Biochemist: The target is a quinol monooxygenase from an unclassified Rhizobium: MKRPYKFIVTIELVPGTRDEILARAPDVQARTRAETGCLSYDCFTCTDDPNRLVFVEAWRDETAYAEHLLQEHTQRFLEFYEPFHRSFIFETITADT

The starting binder is a nanobody: QVQLQESGGGLVQAGGSLRLSCAASGTISSFSAMGWYRQAPGKQREWVAGIYPYGLTLYADFVKGRFTISRDNAKNTVFLQMNSLKPEDTAVYYCNRVVKGDDLDKQPWGKGTQVTVSS

Computed backbone of the complex, before any changes:
Amino acid sequence: MKRPYKFIVTIELVPGTRDEILARAPDVQARTRAETGCLSYDCFTCTDDPNRLVFVEAWRDETAYAEHLLQEHTQRFLEFYEPFHRSFIFETITADT
Amino acid sequence: QVQLQESGGGLVQAGGSLRLSCAASGTISSFSAMGWYRQAPGKQREWVAGIYPYGLTLYADFVKGRFTISRDNAKNTVFLQMNSLKPEDTAVYYCNRVVKGDDLDKQPWGKGTQVTVSS
């Protein structure tokens, strides 16, 4: 039985790069939300830390997320983003059922 | 252009184990999805396992529970630990980027490493 694959990625950015990332976020969100396996995909900013971004994502299953990672828009965004992050924390969300 | 070289294959008895290695000649991004494929004589190459950004690993239904994919980004190396091997696992094993099926033929392949499992 496949369960939704949900997670949070908290990203610490290289200082001064926030606006470059946020300029691309609307397009990435729109393209990602159009993927068949995407349940939700949202980018958040921290109100008092300009170098912190949070992505909250939900996928129909792990395979749907793996397929997302192969999309051109995803690969372009990750390639762009890679030099601008200092670290990240990845946390899966497990819902009691 | 990154060159990939597979190793670690050999002849083993059913129930045995092998650890395959895939060395890259250049840096592979930690955001690249990497995987193992296999091809038996007269059959199409089939996906075996993938390792994805943030540590997600996925396996074909036929190998789940017996094989473990891992990677060492500092060494530009991907591994496949194969346990409880069956004769049906006999094939040449290849590593490569995981790509959409349409793009599979558009990327270079190494020579692979032969795995032979006897009864």

Where do they meet?

Structural biologist: At target helices bearing Glu62, Tyr65, Leu69, Leu70, Leu78 and Glu82, and strands bearing Val9, Phe88 and Phe90. The binder's CDR1 lies by target Leu78 and Glu82, CDR2 spans helix and strands, and CDR3 meets Leu70 and Gln71. Numbering is sequential along each chain, with no antibody scheme. All structures and outcomes here are computed, so experiments might show something different.

Biochemist: Take F31H with L58I. Binder Phe31 rests against target Leu78, Tyr81, Glu82 and His85, and binder Leu58 against Glu62. Is binding preserved, improved or reduced?

Structural biologist: Reduced, by prediction, so the starting sequence remains our working design. His31 keeps only target Leu78 and Tyr81, Ile58 just grazes the surface, and binder Ser29 loses its hydrogen bond to Glu82. A smaller, more polar ring may fit less well, though either swap could be responsible.

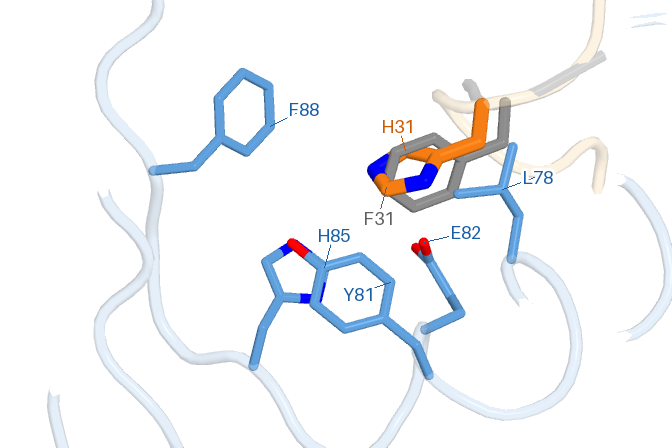
F31H, with the old side chain gray, the new one orange, and target Leu78, Tyr81, Glu82 and His85 blue. The close-ups each come from a single predicted structure, whose polar contacts are dashed; the text goes by what most predictions agree on, which may be fewer bonds.

Biochemist: Binder Ala33 only brushes target Leu70. How does A33P compare with the working design?

Structural biologist: It is predicted to do better, and it carries forward. Pro33 sits against Leu70, so its ring plausibly supplies nonpolar contact beyond a methyl group's reach.

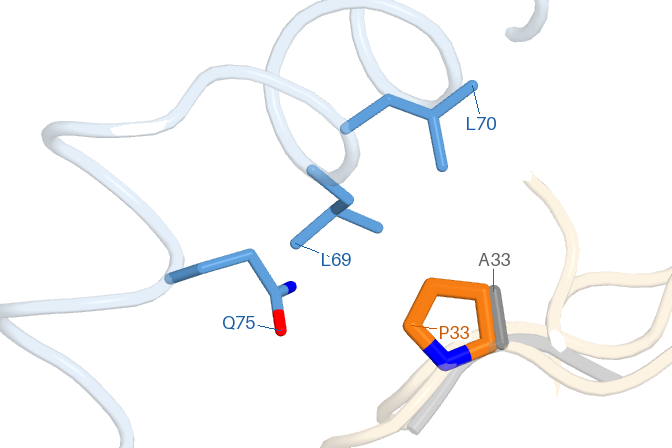
A33P beside target Leu69, Leu70 and Gln75.

Biochemist: Binder Phe31 covers the target's Leu78 patch, and binder Tyr54 lies on Val9, Phe88 and Phe90. Verdict on F31S with Y54R?

Structural biologist: Strongly detrimental in the prediction, with no reliable placement of the binder. Removing both aromatic rings probably strips away much of the hydrophobic contact, but their shares can't be separated.

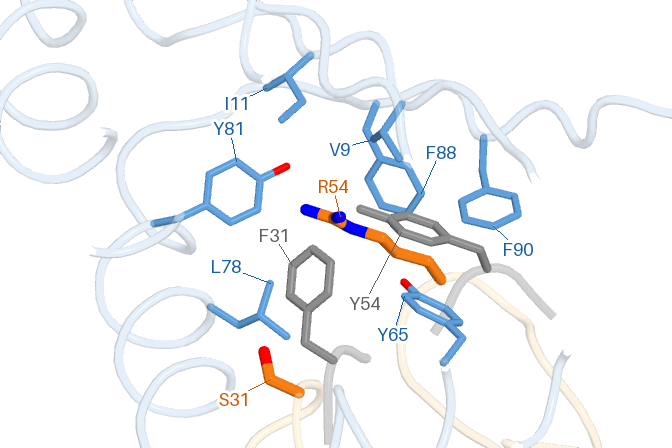
Y54R and F31S among target Val9, Leu78, Tyr81, Phe88 and Phe90.

Biochemist: Binder Leu56 touches target Glu62 and Tyr65. Would an L56E variant lose grip?

Structural biologist: Yes, its predicted grip loosens. Glu56 hydrogen-bonds to target Tyr65 and touches Phe90, and other hydrogen bonds appear, but binder Pro33 loses Leu70. Partly burying a carboxylate near target Glu62 may cost more than those bonds repay.

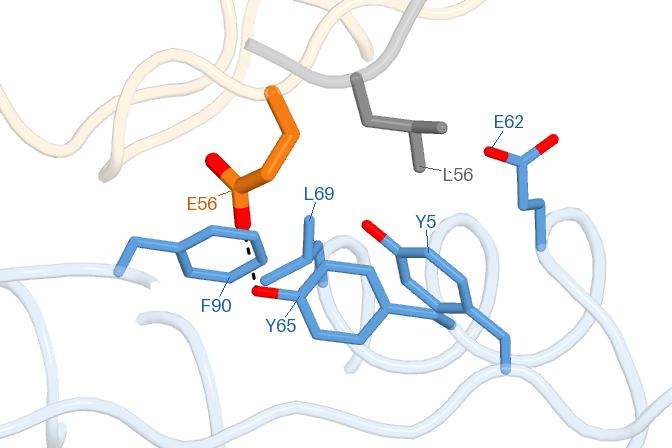
L56E near target Glu62, Tyr65 and Phe90.

Biochemist: Binder Pro33 leans on target Leu70. Does P33L preserve, improve or reduce binding?

Structural biologist: Predicted binding is about the same, so proline stays. Leu33 reaches target Leu69 as well as Leu70, which suggests that modest nonpolar contact is enough here.

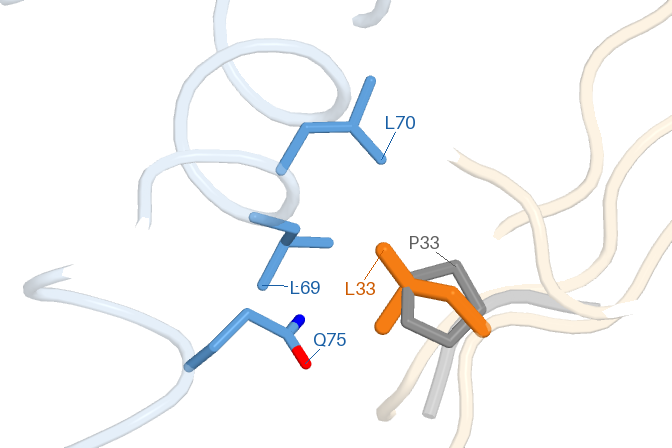
P33L beside target Leu69, Leu70 and Gln75.

Biochemist: Binder Ser29 hydrogen-bonds to target Glu82, and Phe31 occupies its patch around target Leu78. How do you rate S29I with F31Y?

Structural biologist: The pair is expected to underperform the working design. Ile29 makes no lasting contact, and Tyr31 keeps only Glu82. Losing serine's hydroxyl could hurt, as could adding one to a closely fitted ring.

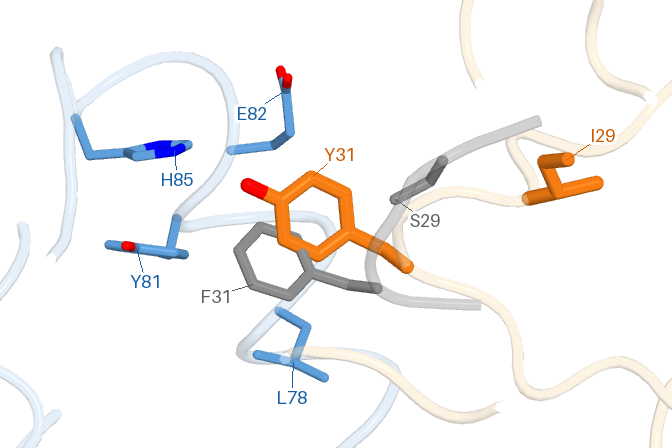
F31Y and S29I with target Leu78, Tyr81, Glu82 and His85.

Biochemist: Binder Ser30 skims target Glu82, while binder Ser32 has no regular partner. Verdict on S30K with S32K?

Structural biologist: Beneficial, as modelled, and both join the working design. Lys30 hydrogen-bonds to target His85 and lies against Phe88. Lys32 hydrogen-bonds to target Gln75 and forms a salt bridge with Glu79. The backbone of binder Phe31 also bonds to Gln75. Long, positive side chains seem to suit this acidic stretch, though neither swap is tested alone.

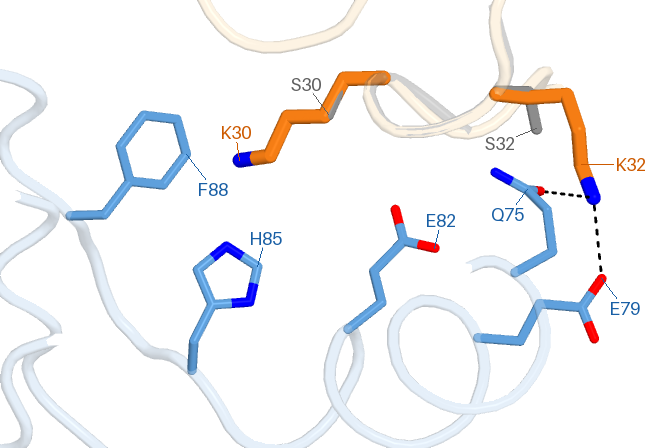
S30K and S32K with target Gln75, Glu79, His85 and Phe88.

Biochemist: Binder Phe31 now touches target Phe88 alongside its earlier partners. Would F31T cost any grip?

Structural biologist: Yes, a great deal in the model. Thr31 keeps the backbone bond to target Gln75 but packs only against Leu78. Binder Ser29 and Lys30 lose their hydrogen bonds, although Lys30 gains a salt bridge with target Glu82. Threonine is probably too small to fill the phenyl ring's place.

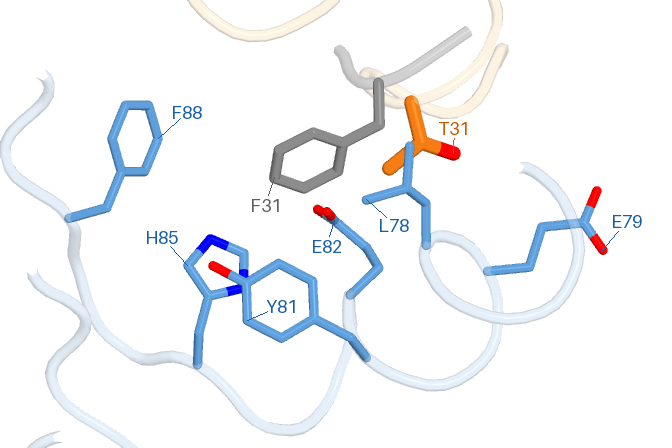
F31T among target Leu78, Tyr81, Glu82, His85 and Phe88.

Biochemist: Binder Leu56 rests on target Glu62. Is binding preserved, improved or reduced with L56R?

Structural biologist: Greatly reduced, the prediction says. Arg56 lies against target Phe90 without pairing with Glu62, and binder Phe31 loses its backbone bond. Since both charges fare badly, this position may prefer a nonpolar side chain.

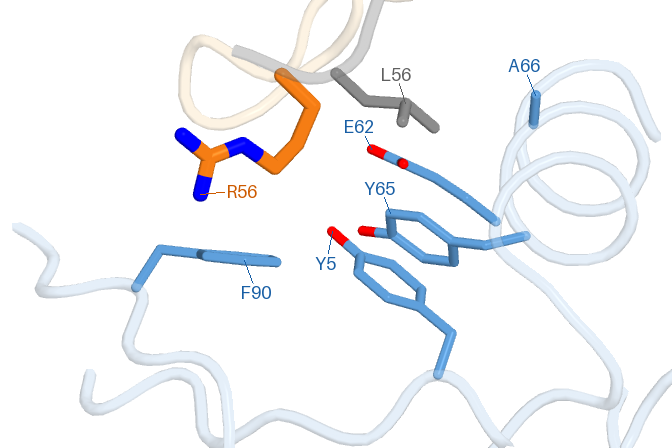
L56R near target Glu62, Tyr65 and Phe90.

Biochemist: Binder Pro53 contacts target Leu69. How does P53L measure up?

Structural biologist: It is predicted to outperform the working design, and it is kept. Leu53 bridges target Leu69 and Leu78, while binder Tyr54 gains Phe7 and Tyr65. Leucine likely fills a hydrophobic gap, and removing proline may help the neighbouring ring settle.

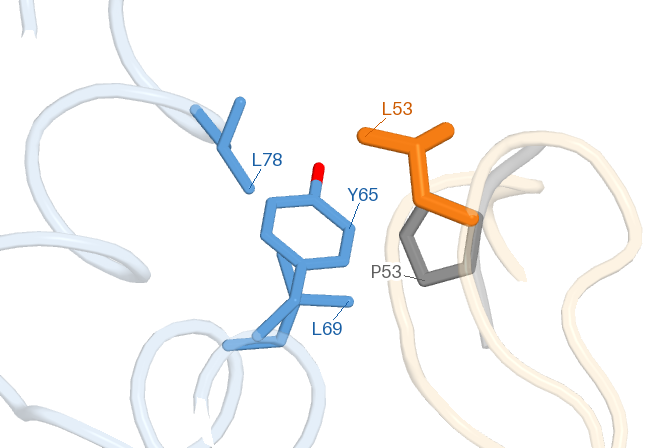
P53L with target Tyr65, Leu69 and Leu78.

Biochemist: Binder Lys100 lies along target Leu70 and Gln71, hydrogen-bonding to the latter. Verdict on K100R?

Structural biologist: Roughly neutral by prediction, so lysine stays. Arg100 hardly reaches either residue, which suggests that those lysine contacts contribute little.

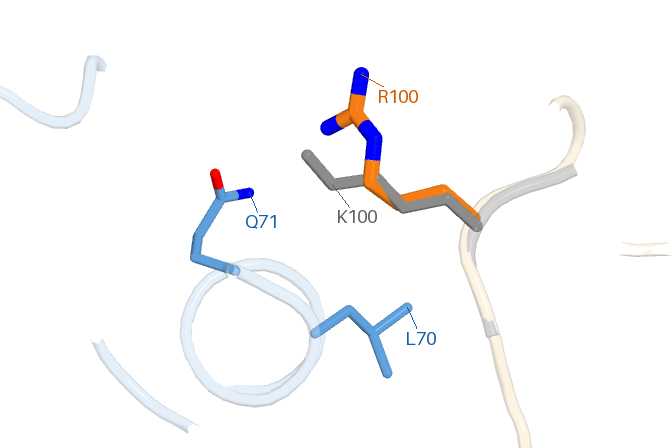
K100R beside target Leu70 and Gln71.

Biochemist: Binder Tyr52 covers target Ala66 and Leu69, and binder Val99 grazes Leu70. Would Y52S with V99D lose grip?

Structural biologist: Yes, the expected grip is far weaker, and no dependable bound arrangement emerges. Serine may leave a nonpolar surface uncovered, and aspartate brings charge near a leucine. Either could do the damage.

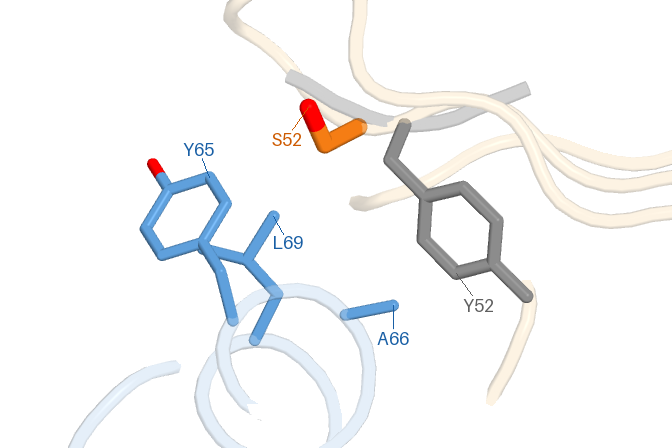
Y52S with target Tyr65, Ala66 and Leu69.

Biochemist: Binder Tyr54 touches target Phe7, Val9, Tyr65, Phe88 and Phe90, and binder Leu56 touches Glu62. Does binding hold, rise or fall with Y54F and L56K?

Structural biologist: Computed binding falls sharply, even though Lys56 forms a salt bridge with Glu62. Phe54 loses target Phe7 and Tyr65, and binder Lys100 lets go of Gln71. The result fits a dislike of charge at position 56, but the missing tyrosine hydroxyl may matter too.

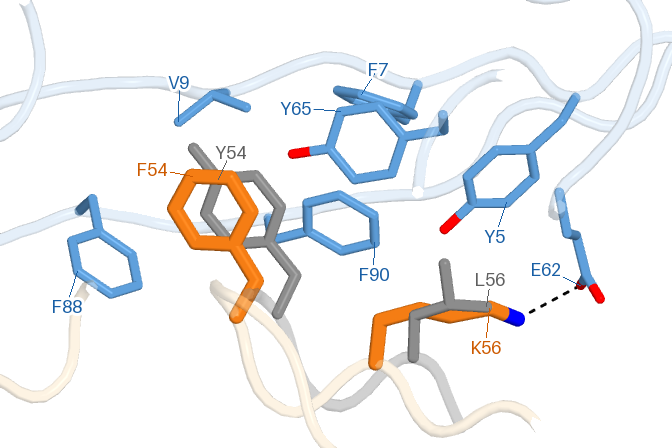
Y54F and L56K among target Phe7, Val9, Glu62, Tyr65 and Phe90.

Biochemist: Binder Lys32 bonds to target Gln75 and Glu79, while binder Gly101 has no stable contact. How does K32R with G101K compare?

Structural biologist: It is predicted to roughly match the working design, which stays unchanged. Arg32 keeps the hydrogen bond and salt bridge, Lys101 finds no partner, and binder Lys100 loses some packing. Either positive side chain appears to serve at position 32.

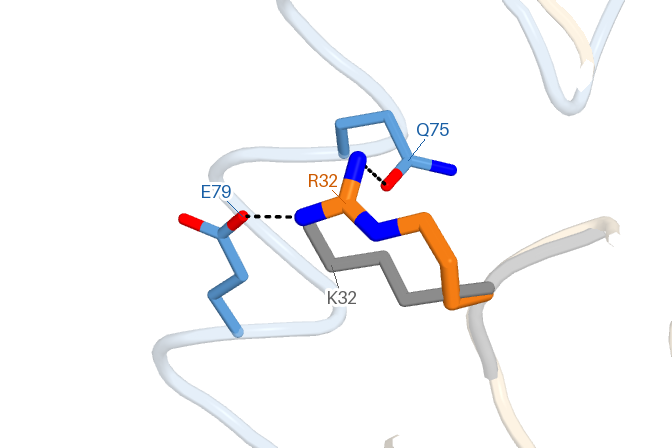
K32R beside target Gln75 and Glu79.

Biochemist: Binder Leu56 still sits against target Glu62. Verdict on L56H?

Structural biologist: Highly detrimental in the model. His56 hydrogen-bonds to target Tyr5 and touches Phe90, but binder Tyr54 loses Phe7 and Tyr65. Every polar replacement so far makes new contacts yet fares worse, so leucine's shape and nonpolar character probably matter more.

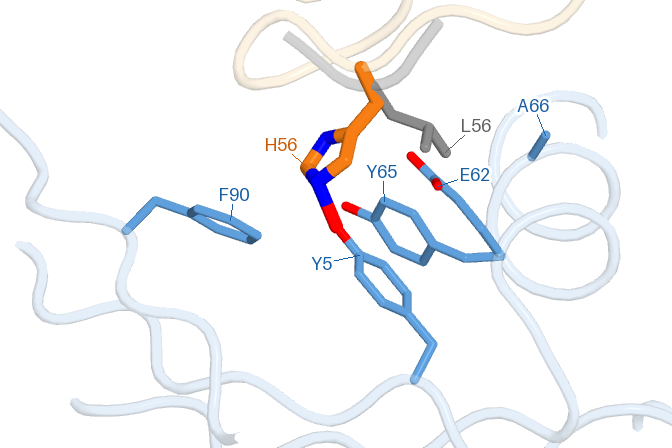
L56H near target Tyr5, Glu62, Tyr65 and Phe90.

Biochemist: Binder Val99 makes only glancing contact with target Leu70. Would V99Y loosen the grip?

Structural biologist: No, the predicted grip stays about the same, and valine is retained. Tyr99 also just skims Leu70, while binder Lys100 loses its packing against Gln71. The larger ring apparently finds nothing to fill.

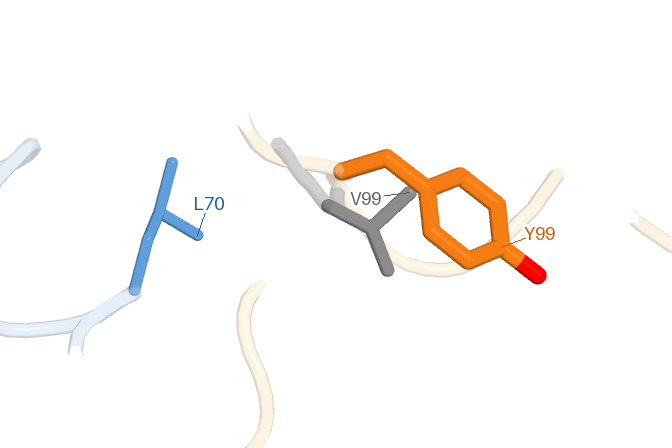
V99Y beside target Leu70.

Biochemist: Binder Lys30 hydrogen-bonds to target His85 and touches Phe88. Is binding preserved, improved or reduced after K30H?

Structural biologist: Preserved, as computed, and lysine stays. His30 has no persistent contact, and binder Phe31 loses Phe88, so the contacts don't explain the tie. It hints that Lys32 matters more in the earlier lysine pair, without proving it.

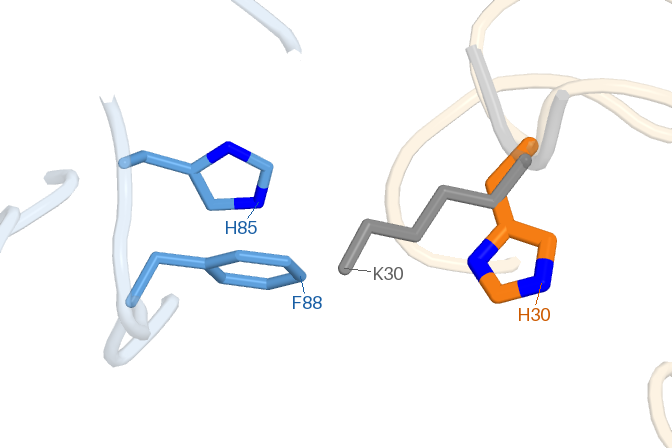
K30H near target His85 and Phe88.

Biochemist: Binder Tyr52 lies over target Ala66 and Leu69. How does Y52K fare against the working design?

Structural biologist: It is predicted to do far worse, and the binder can't be placed with confidence. This swap comes alone, so it points to Tyr52 itself, whose flat ring probably suits that nonpolar surface.

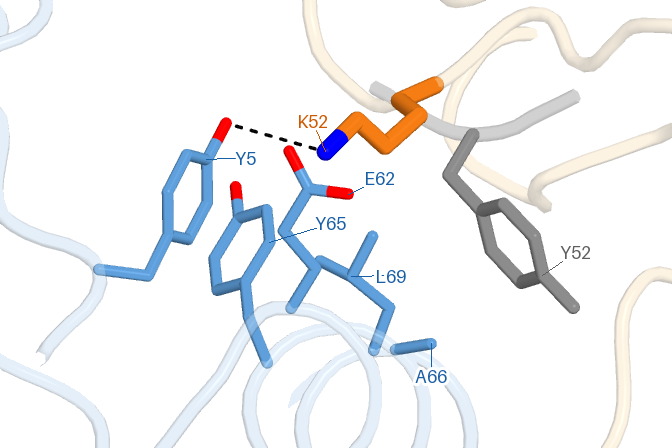
Y52K with target Glu62, Tyr65, Ala66 and Leu69.

Biochemist: And the verdict on Y52R, replacing the same ring over target Ala66 and Leu69?

Structural biologist: Severely detrimental by prediction, again without a trustworthy bound structure. Arginine has a flat end group, but its charge and flexibility likely make it a poor substitute.

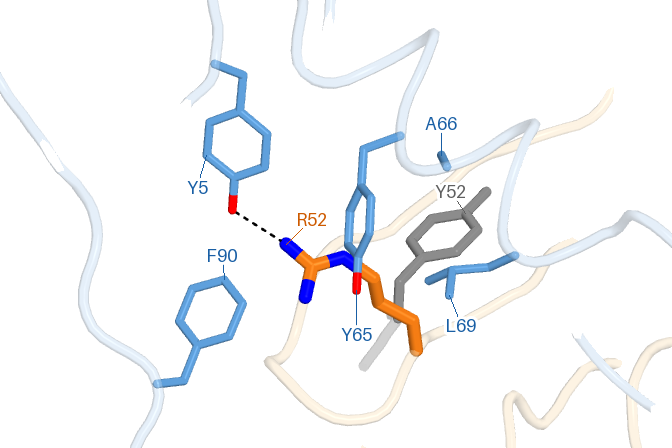
Y52R with target Tyr65, Ala66, Leu69 and Phe90.

Biochemist: Which design comes out best overall?

Structural biologist: The one carrying S30K, S32K, A33P and P53L. It is predicted to bind far better than the start, with a confidently modelled interface. Its sequence is: QVQLQESGGGLVQAGGSLRLSCAASGTISKFKPMGWYRQAPGKQREWVAGIYLYGLTLYADFVKGRFTISRDNAKNTVFLQMNSLKPEDTAVYYCNRVVKGDDLDKQPWGKGTQVTVSS

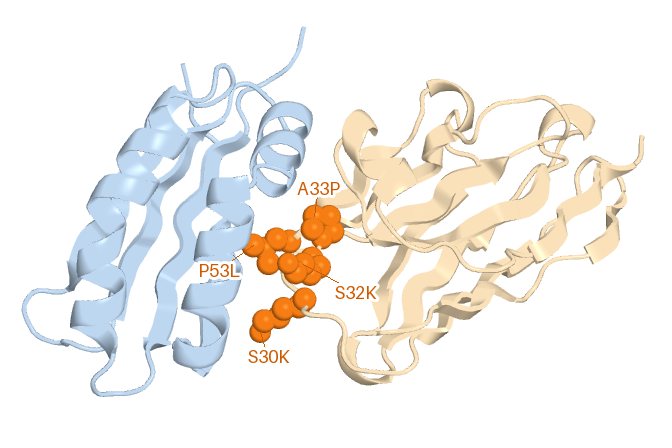
The whole final complex, with the target pale blue, the binder pale orange, and side chains that differ from the start as orange spheres.

Biochemist: So what does this target want from a binder?

Structural biologist: The predictions favor a hydrophobic core built from CDR1 and CDR2. Binder Phe31 covers the target's Leu78 and Tyr81 patch, binder Tyr52 covers Ala66 and Leu69, and binder Tyr54 lies on the strands, though Tyr54 is never changed alone. Around those rings, they favor leucine at binder positions 53 and 56, and proline or leucine at 33 against target Leu70.

Beside that core, they favor lysine or arginine at binder position 32, facing target Gln75 and Glu79. Binder positions 30, 99, 100 and 101 each tolerate a swap without a predicted gain.

They argue against smaller or more polar replacements for binder Phe31, small or charged ones for Tyr52, and charged or polar ones for Leu56, even when a new hydrogen bond or salt bridge appears.